Mutating a nanobody against an FeoC-like regulator

A tyrosine sits on a helix of the FeoC-like transcriptional regulator from Azovibrio restrictus, next to a tryptophan and near several charged side chains. This surface is the target of a 125-residue nanobody. All structures and binding outcomes here are computed predictions, and none comes from an assay.

Target sequence: MTPSELRTYLRQRGQASLVDLVARFDTDPEVVRDVLGYWQRKGRIQEAAAGCGKTCSNCNNGPVVFYQWQE

Starting nanobody: DVQLVESGGGLVNPGGSLRLSCAASGRTLSDFITGWFRQAPGKEREFVVAINRLGRTSDAVSLEGRFTISRDNAKNTVYLQINSLRPEDTAVYYCASSDLRYYVGPLEVDDVDYWGQGTLVTVSS

Predicted starting complex, target first:
Amino acid sequence: MTPSELRTYLRQRGQASLVDLVARFDTDPEVVRDVLGYWQRKGRIQEAAAGCGKTCSNCNNGPVVFYQWQE
Amino acid sequence: DVQLVESGGGLVNPGGSLRLSCAASGRTLSDFITGWFRQAPGKEREFVVAINRLGRTSDAVSLEGRFTISRDNAKNTVYLQINSLRPEDTAVYYCASSDLRYYVGPLEVDDVDYWGQGTLVTVSS
């Protein structure tokens, strides 16, 4: 997964979680975090806070973080 | 301030070998992806090879494995070994450092955060 491939995917998808990105690109989560962090430090990716869709007492895995591309 | 200084360029005969060096200041190269690009006259700057924080390397497939990167962490220096030199390898070779750390694969020019001044390699015809 190249940094430009991640950008293109997020622009097309709107937003994606880390799990979505790892599954889409079939790559090491550490590499995905590296590329996400790279774009975040450049101000081109923002975290979109998202809850689990249930009350906090019913969240099995906690809140899921989504990433989105900033034009 | 981050500075990258290449050295070792020069004139070589076809079939020969050459080793380029890139010494860094202002950044610990072993913490980041470091690599080499080259620019032949009239062409765009192209990716050659890179090494990540874990020591994993990637190279341009079109170069047929003739280019090898290595690193000396004690000297804060990366090297480019060029073997089986051909006239088409004539170019200015640039050291490149990226804020990326773990990515493995080709770099684009836009992925590079710091460039060296370049060192000229000329392969006689």

Numbering is sequential along each chain, with no antibody scheme. Residues named below from 99 upward belong to the binder's CDR3 loop, and those with lower numbers belong to the target. The tyrosine is Tyr38. Each mutant is compared with the parent sequence, meaning the best design so far.

1. Q: Does p.Arg101Thr make the binder–target association less stable? A: No, predicted stability is about the same. Arg101 hydrogen-bonds to target Asp34 through its backbone. Threonine keeps that bond and adds another to Asp34, with no evident benefit. The parent stays.

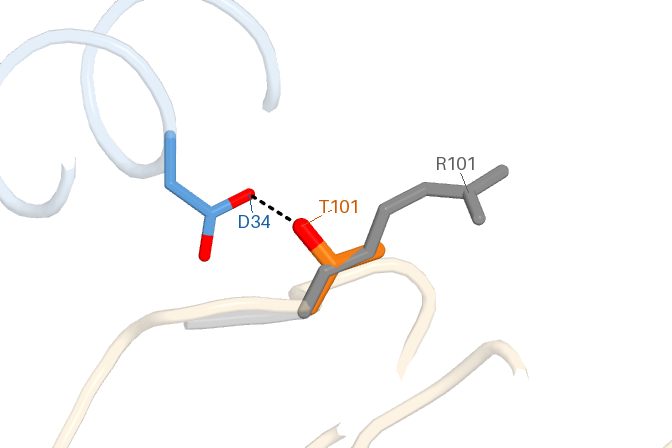
Position 101 in p.Arg101Thr beside Asp34, with the old side chain gray, the new one orange and the target blue. Dashes in these pictures mark polar contacts in a single prediction; only those that persist from model to model count as bonds in the text.

2. Q: Is p.Leu100Lys + p.Asp111Trp a better binder than the parent sequence? A: No, it is predicted to be poorer. Leu100 rests against target Asp34, Val35 and Tyr38, while Asp111 touches Pro3 and makes a backbone hydrogen bond to Tyr38. The mutant has no reliable pose. Charge on a greasy patch or bulk at 111 could each be responsible.

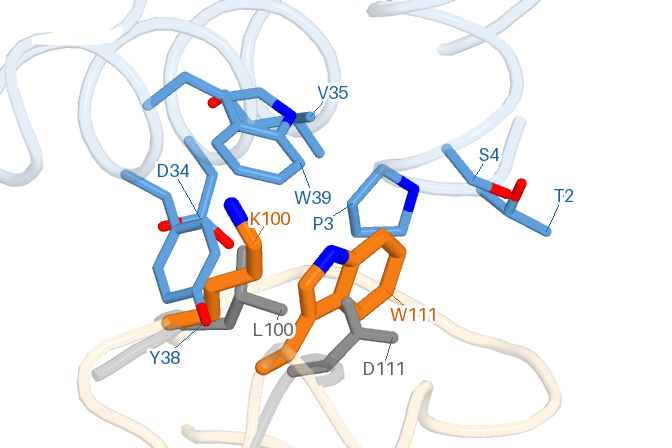
The p.Leu100Lys + p.Asp111Trp mutant laid onto the parent's pose, near Pro3, Asp34, Val35 and Tyr38.

3. Q: Is binding preserved in p.Leu100Pro? A: No, predicted binding is greatly reduced. The model cannot place this mutant with confidence. Proline lacks leucine's reach toward Asp34, Val35 and Tyr38, and it may also distort a stretch of backbone that hydrogen-bonds to the target.

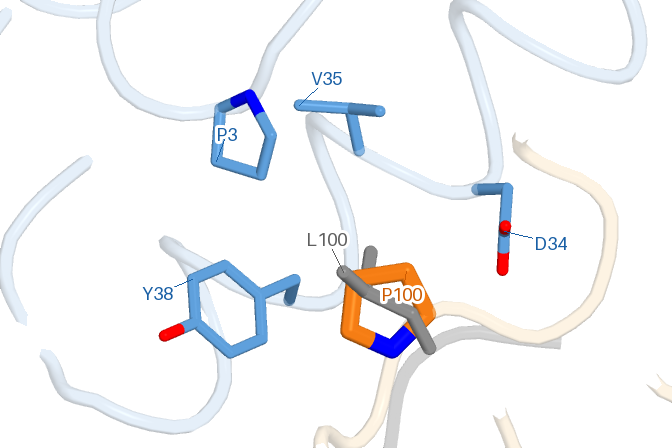
The p.Leu100Pro site with Pro3, Asp34, Val35 and Tyr38.

4. Q: Does p.Arg101Ala hold the target more tightly? A: Seemingly not; its predicted grip stays similar. The backbone bond to Asp34 survives with only a methyl side chain, suggesting that arginine's length and charge contribute little. The parent is kept.

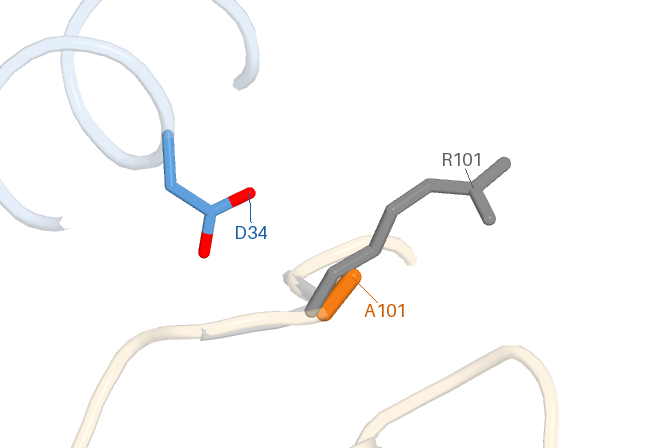
The p.Arg101Ala site beside Asp34.

5. Q: Does p.Glu108Lys destabilize the association? A: Yes, it is predicted to be less stable. Glu108 hydrogen-bonds to target Ser4, and the lysine mutant has no dependable pose. Replacing an acceptor with a positive group probably suits this spot badly, since the beginning of a helix tends to favor negative charge.

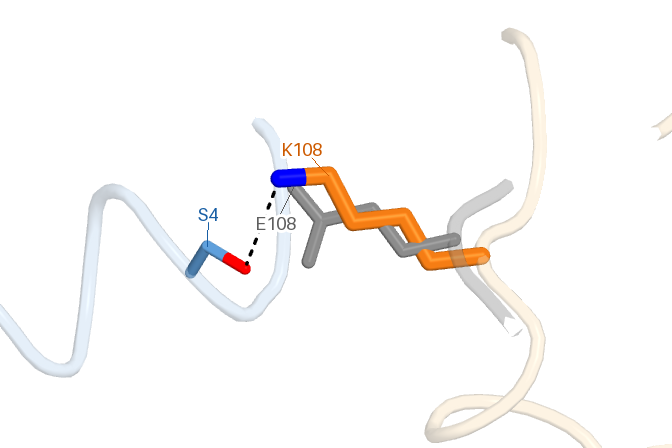
The p.Glu108Lys site beside Ser4.

6. Q: Is p.Arg101Pro a better binder than the parent sequence? A: No, the two are predicted to be on par. Proline has no amide hydrogen, and position 101 now only grazes Asp34. The Glu108 bond to Ser4 also goes. Possibly in compensation, Asp99 forms a salt bridge with Arg41, and Tyr103 contacts Val31 and bonds to the Met1 backbone. The parent remains.

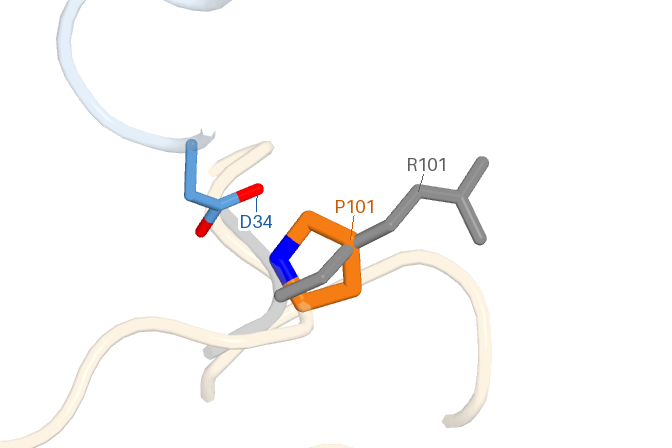
The p.Arg101Pro site beside Asp34.

7. Q: Does p.Tyr103Asn preserve binding? A: No, predicted binding is reduced. Tyr103 lies against target Met1, Thr2, Pro3 and Val35, and its backbone bonds to Asp34. Asparagine offers only a hydrogen bond to the Met1 backbone. A small polar group apparently cannot replace the ring across this largely nonpolar surface.

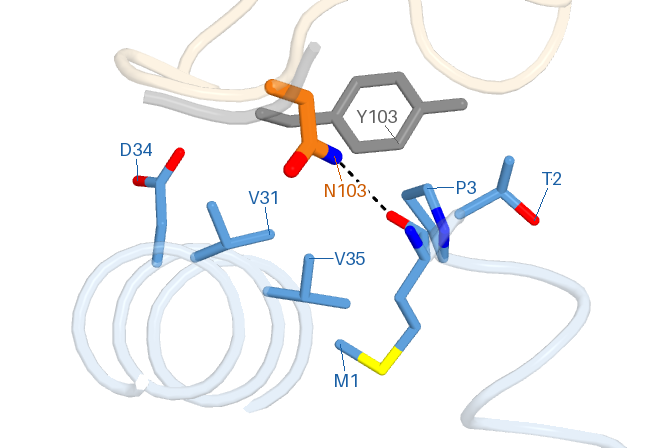
The p.Tyr103Asn site with Met1, Thr2, Pro3, Asp34 and Val35.

8. Q: Does p.Asp99Asn + p.Tyr103Trp hold on more tightly? A: Seemingly not; its predicted grip loosens sharply. In the parent, Asp99 leans on Tyr38 and bonds to Arg41 through its backbone. The mutant, which removes that residue's charge and enlarges the ring at 103, has no trustworthy pose. This pair alone cannot show which change is costly.

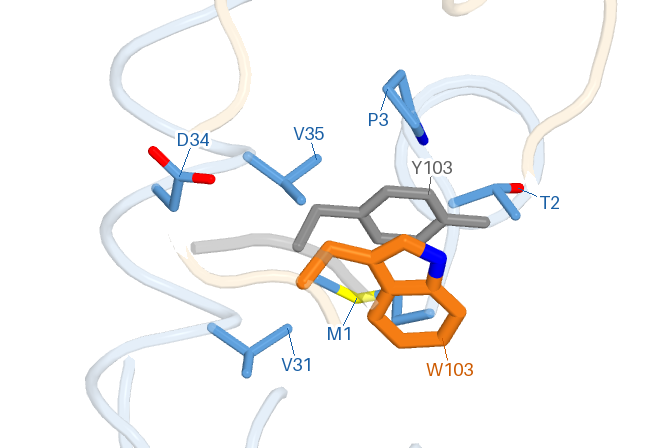
The p.Tyr103Trp part of the mutant with Met1, Thr2, Pro3, Asp34 and Val35.

9. Q: Does p.Asp99Leu + p.Asp113Tyr make the association less stable? A: Yes, far less stable in the prediction. Asp113 forms a salt bridge with target Lys42, and Asp99 sits by Arg41. With both acids replaced, no convincing pose emerges. Lost charge pairing is a plausible cause, though the mutations are not separated.

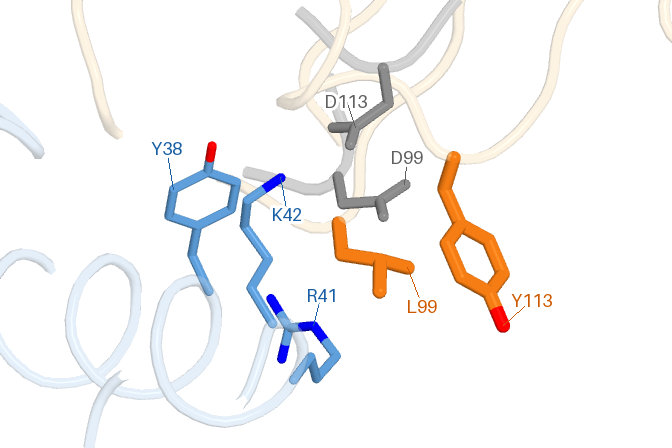
The p.Asp99Leu + p.Asp113Tyr sites with Tyr38, Arg41 and Lys42.

10. Q: Is p.Arg101Lys + p.Val104Ser a better binder than the parent sequence? A: Yes, it is predicted to be the better binder. Lys101 keeps the backbone bond to Asp34, and neither valine nor serine at 104 touches the target steadily. The contacts do not explain the gain, and neither mutation can take sole credit. This mutant becomes the parent.

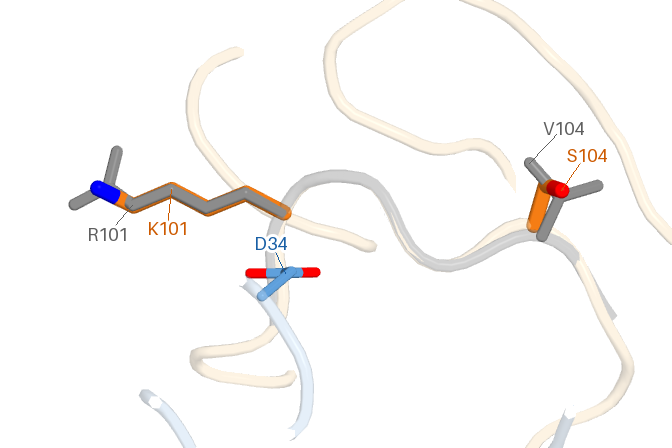
The p.Arg101Lys + p.Val104Ser mutant with Asp34.

11. Q: Is binding preserved in p.Glu108Thr? A: No, it is predicted to drop steeply. Threonine loses the Ser4 bond and finds no lasting partner, although Tyr103 gains contact with Met1. Glutamate's reach and charge may both matter, because losing that bond alone does not explain the drop: mutant 6 loses it too.

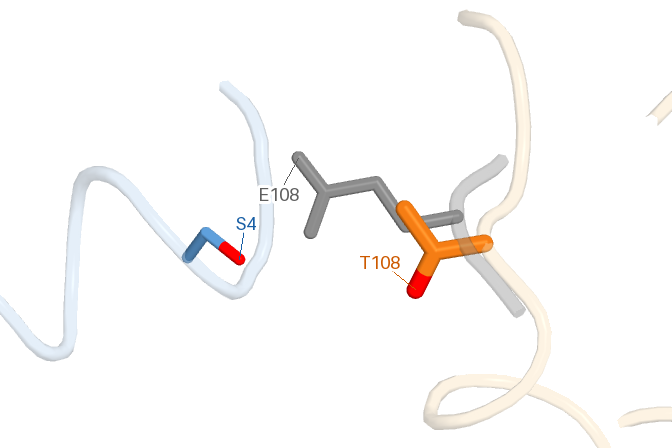
The p.Glu108Thr site beside Ser4.

12. Q: Does p.Tyr103Trp hold the target more tightly? A: Seemingly not; the predicted grip is much looser. Tyrosine fits against Thr2, Pro3 and Val35, whereas tryptophan leaves the pose uncertain. The larger ring probably does not fit, and this could be enough to account for mutant 8.

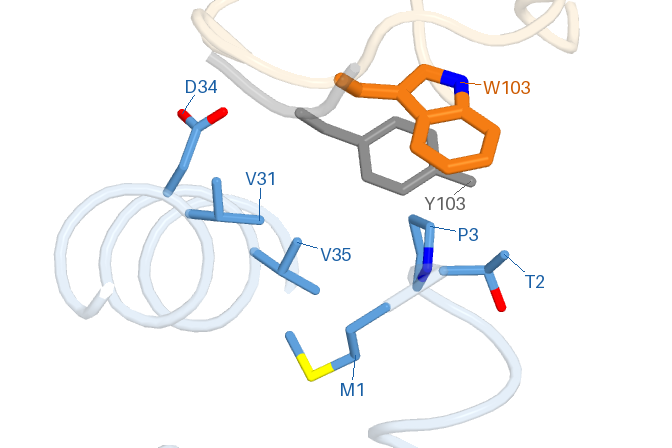
The p.Tyr103Trp site with Thr2, Pro3, Asp34 and Val35.

13. Q: Does p.Asp110Glu make the association less stable? A: No, it is predicted to become more stable. Asp110 makes a backbone bond to Tyr38, and glutamate trades this for a salt bridge with target Arg7. One extra methylene seems to bring the same charge within reach of the arginine. The mutation is carried forward.

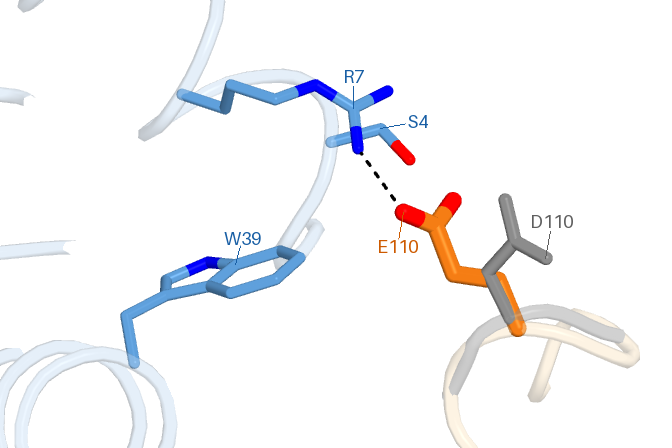
The p.Asp110Glu site with Ser4, Arg7 and Trp39.

14. Q: Is p.Glu110Gln + p.Asp111Trp a better binder than the parent sequence? A: No, it is predicted to be poorer. Neutral Gln110 exchanges the Arg7 salt bridge for a backbone bond to Tyr38. Trp111 adds packing against Thr2 and Tyr38, but Leu100 shifts from Asp34 toward Pro3, and Tyr103 loses both Pro3 and its bond to Asp34. Lost charge, crowding or both may be at work.

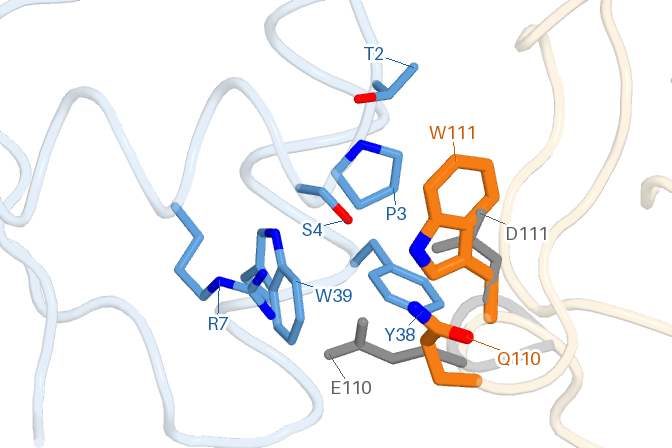
The p.Glu110Gln + p.Asp111Trp sites with Thr2, Pro3, Arg7 and Tyr38.

15. Q: Is binding preserved in p.Leu100Phe? A: No, it is reduced in the model. Phenylalanine keeps leucine's partners and adds Pro3, while Asp99 gains a salt bridge with Arg41. These contacts do not explain the decline; perhaps the flat ring fits less comfortably.

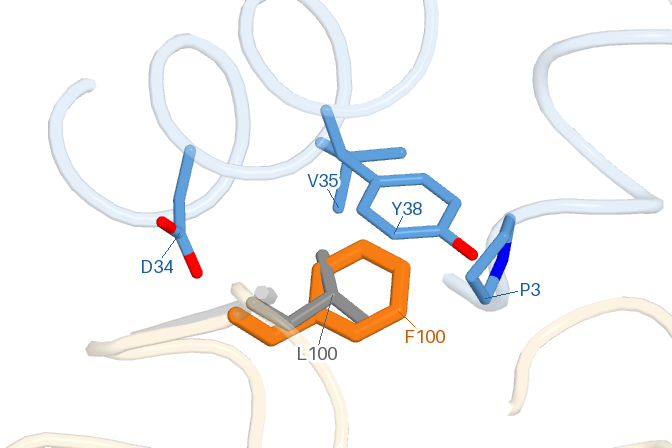
The p.Leu100Phe site with Pro3, Asp34, Val35 and Tyr38.

16. Q: Does p.Ser104Val + p.Glu110Asp hold on more tightly? A: Seemingly not; its predicted grip loosens. Position 104 again has no steady target contact, and the shorter Asp110 gives up Arg7 and merely brushes Tyr38. This agrees with mutant 13, although a contribution from 104 cannot be excluded.

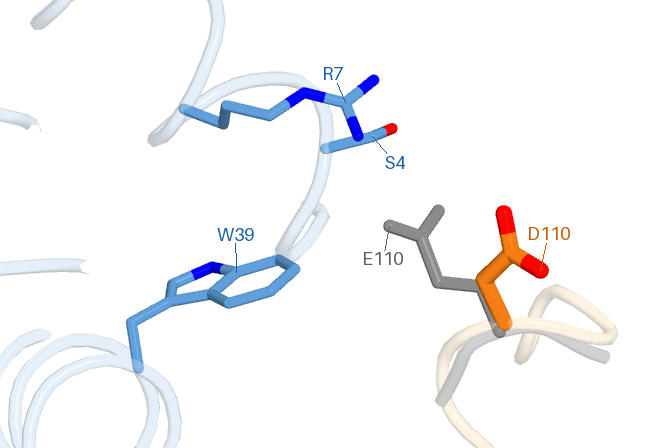
The p.Glu110Asp part of the mutant with Ser4, Arg7 and Trp39.

17. Q: Does p.Tyr102Met destabilize the association? A: No, predicted stability is about the same. Methionine loses tyrosine's contact with target Glu30 but still lies against Asp34 and keeps the backbone bond to it. The ring appears dispensable. The parent keeps Tyr102.

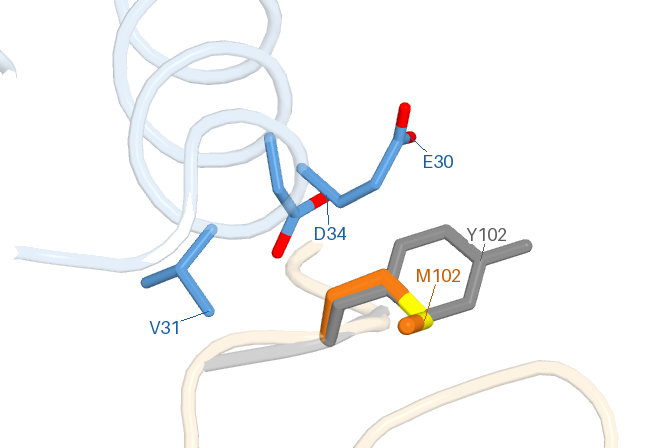
The p.Tyr102Met site with Glu30, Val31 and Asp34.

18. Q: Is p.Leu100Ile a better binder than the parent sequence? A: No, it is predicted to be far poorer. Isoleucine keeps Tyr38 but exchanges Asp34 and Val35 for Pro3. The backbone bonds from Asp99 to Arg41 and from Tyr103 to Asp34 disappear, despite new contacts of Tyr103 with Met1 and Asp113 with Tyr38. Branching closer to the backbone probably shifts the loop.

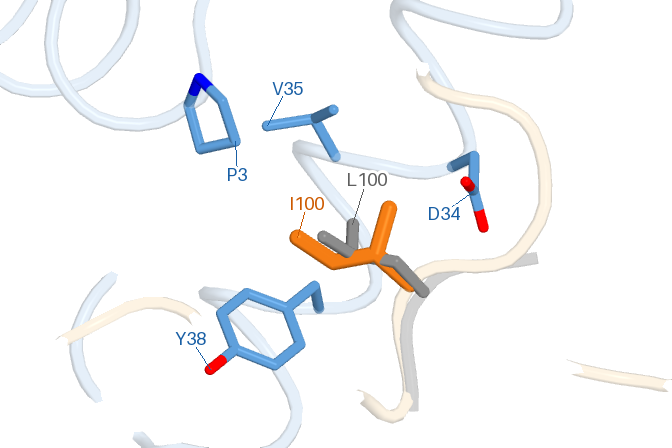
The p.Leu100Ile site with Pro3, Asp34, Val35 and Tyr38.

19. Q: Is binding preserved in p.Asp111Val? A: Preserved and improved, the model predicts. Valine keeps the Pro3 contact and the backbone bond to Tyr38, and now nestles against Tyr38 and Trp39. Glu108 gains bonds to Thr2 and the Ser4 backbone, and Glu110 meets Trp39, while Asp99 loses its backbone bond to Arg41. A compact nonpolar group likely suits these rings better than a carboxylate. The mutation is kept.

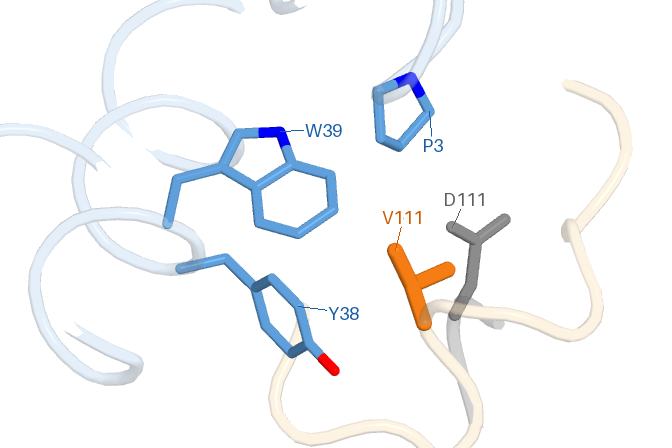
The p.Asp111Val site with Pro3, Tyr38 and Trp39.

The best design is p.Arg101Lys + p.Val104Ser + p.Asp110Glu + p.Asp111Val. It is predicted to bind far better than the starting nanobody, with a confidently modelled interface.

Final sequence: DVQLVESGGGLVNPGGSLRLSCAASGRTLSDFITGWFRQAPGKEREFVVAINRLGRTSDAVSLEGRFTISRDNAKNTVYLQINSLRPEDTAVYYCASSDLKYYSGPLEVEVVDYWGQGTLVTVSS

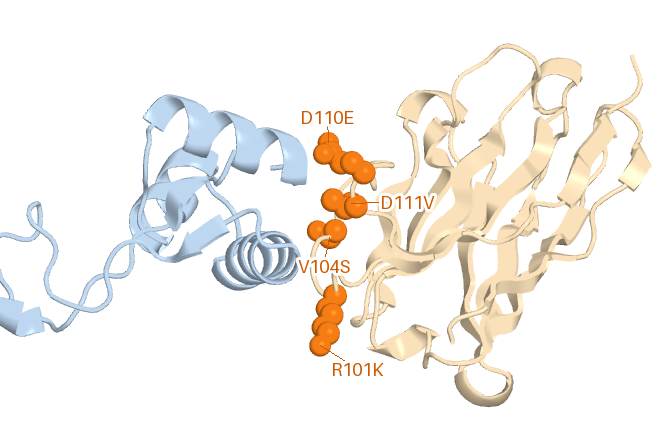
The whole final complex, target pale blue and binder pale orange, with side chains that differ from the start as orange spheres.

The predictions favor a closely fitted nonpolar center with acids around it. At the center, they favor Leu100 against target Val35 and Tyr38, Tyr103 against Thr2, Pro3 and Val35, and Val111 against Pro3, Tyr38 and Trp39. Around it, they favor Glu108 for Thr2 and Ser4, and Glu110 for Arg7. Asp99 and Asp113 both pair with Lys42 in the final model, though neither is tested alone. The backbone at 101 to 103 bonds to Asp34, with side-chain freedom at 101 and some at 102. Ser104 has no demonstrated role of its own.

The predictions argue against reshaping Leu100, even to its isomer, against swapping Tyr103 for a small polar residue or a larger ring, and against shortening or removing the glutamates. Tryptophan at 111 appears only in poorer double mutants. Here, fit seems to matter more than added contact.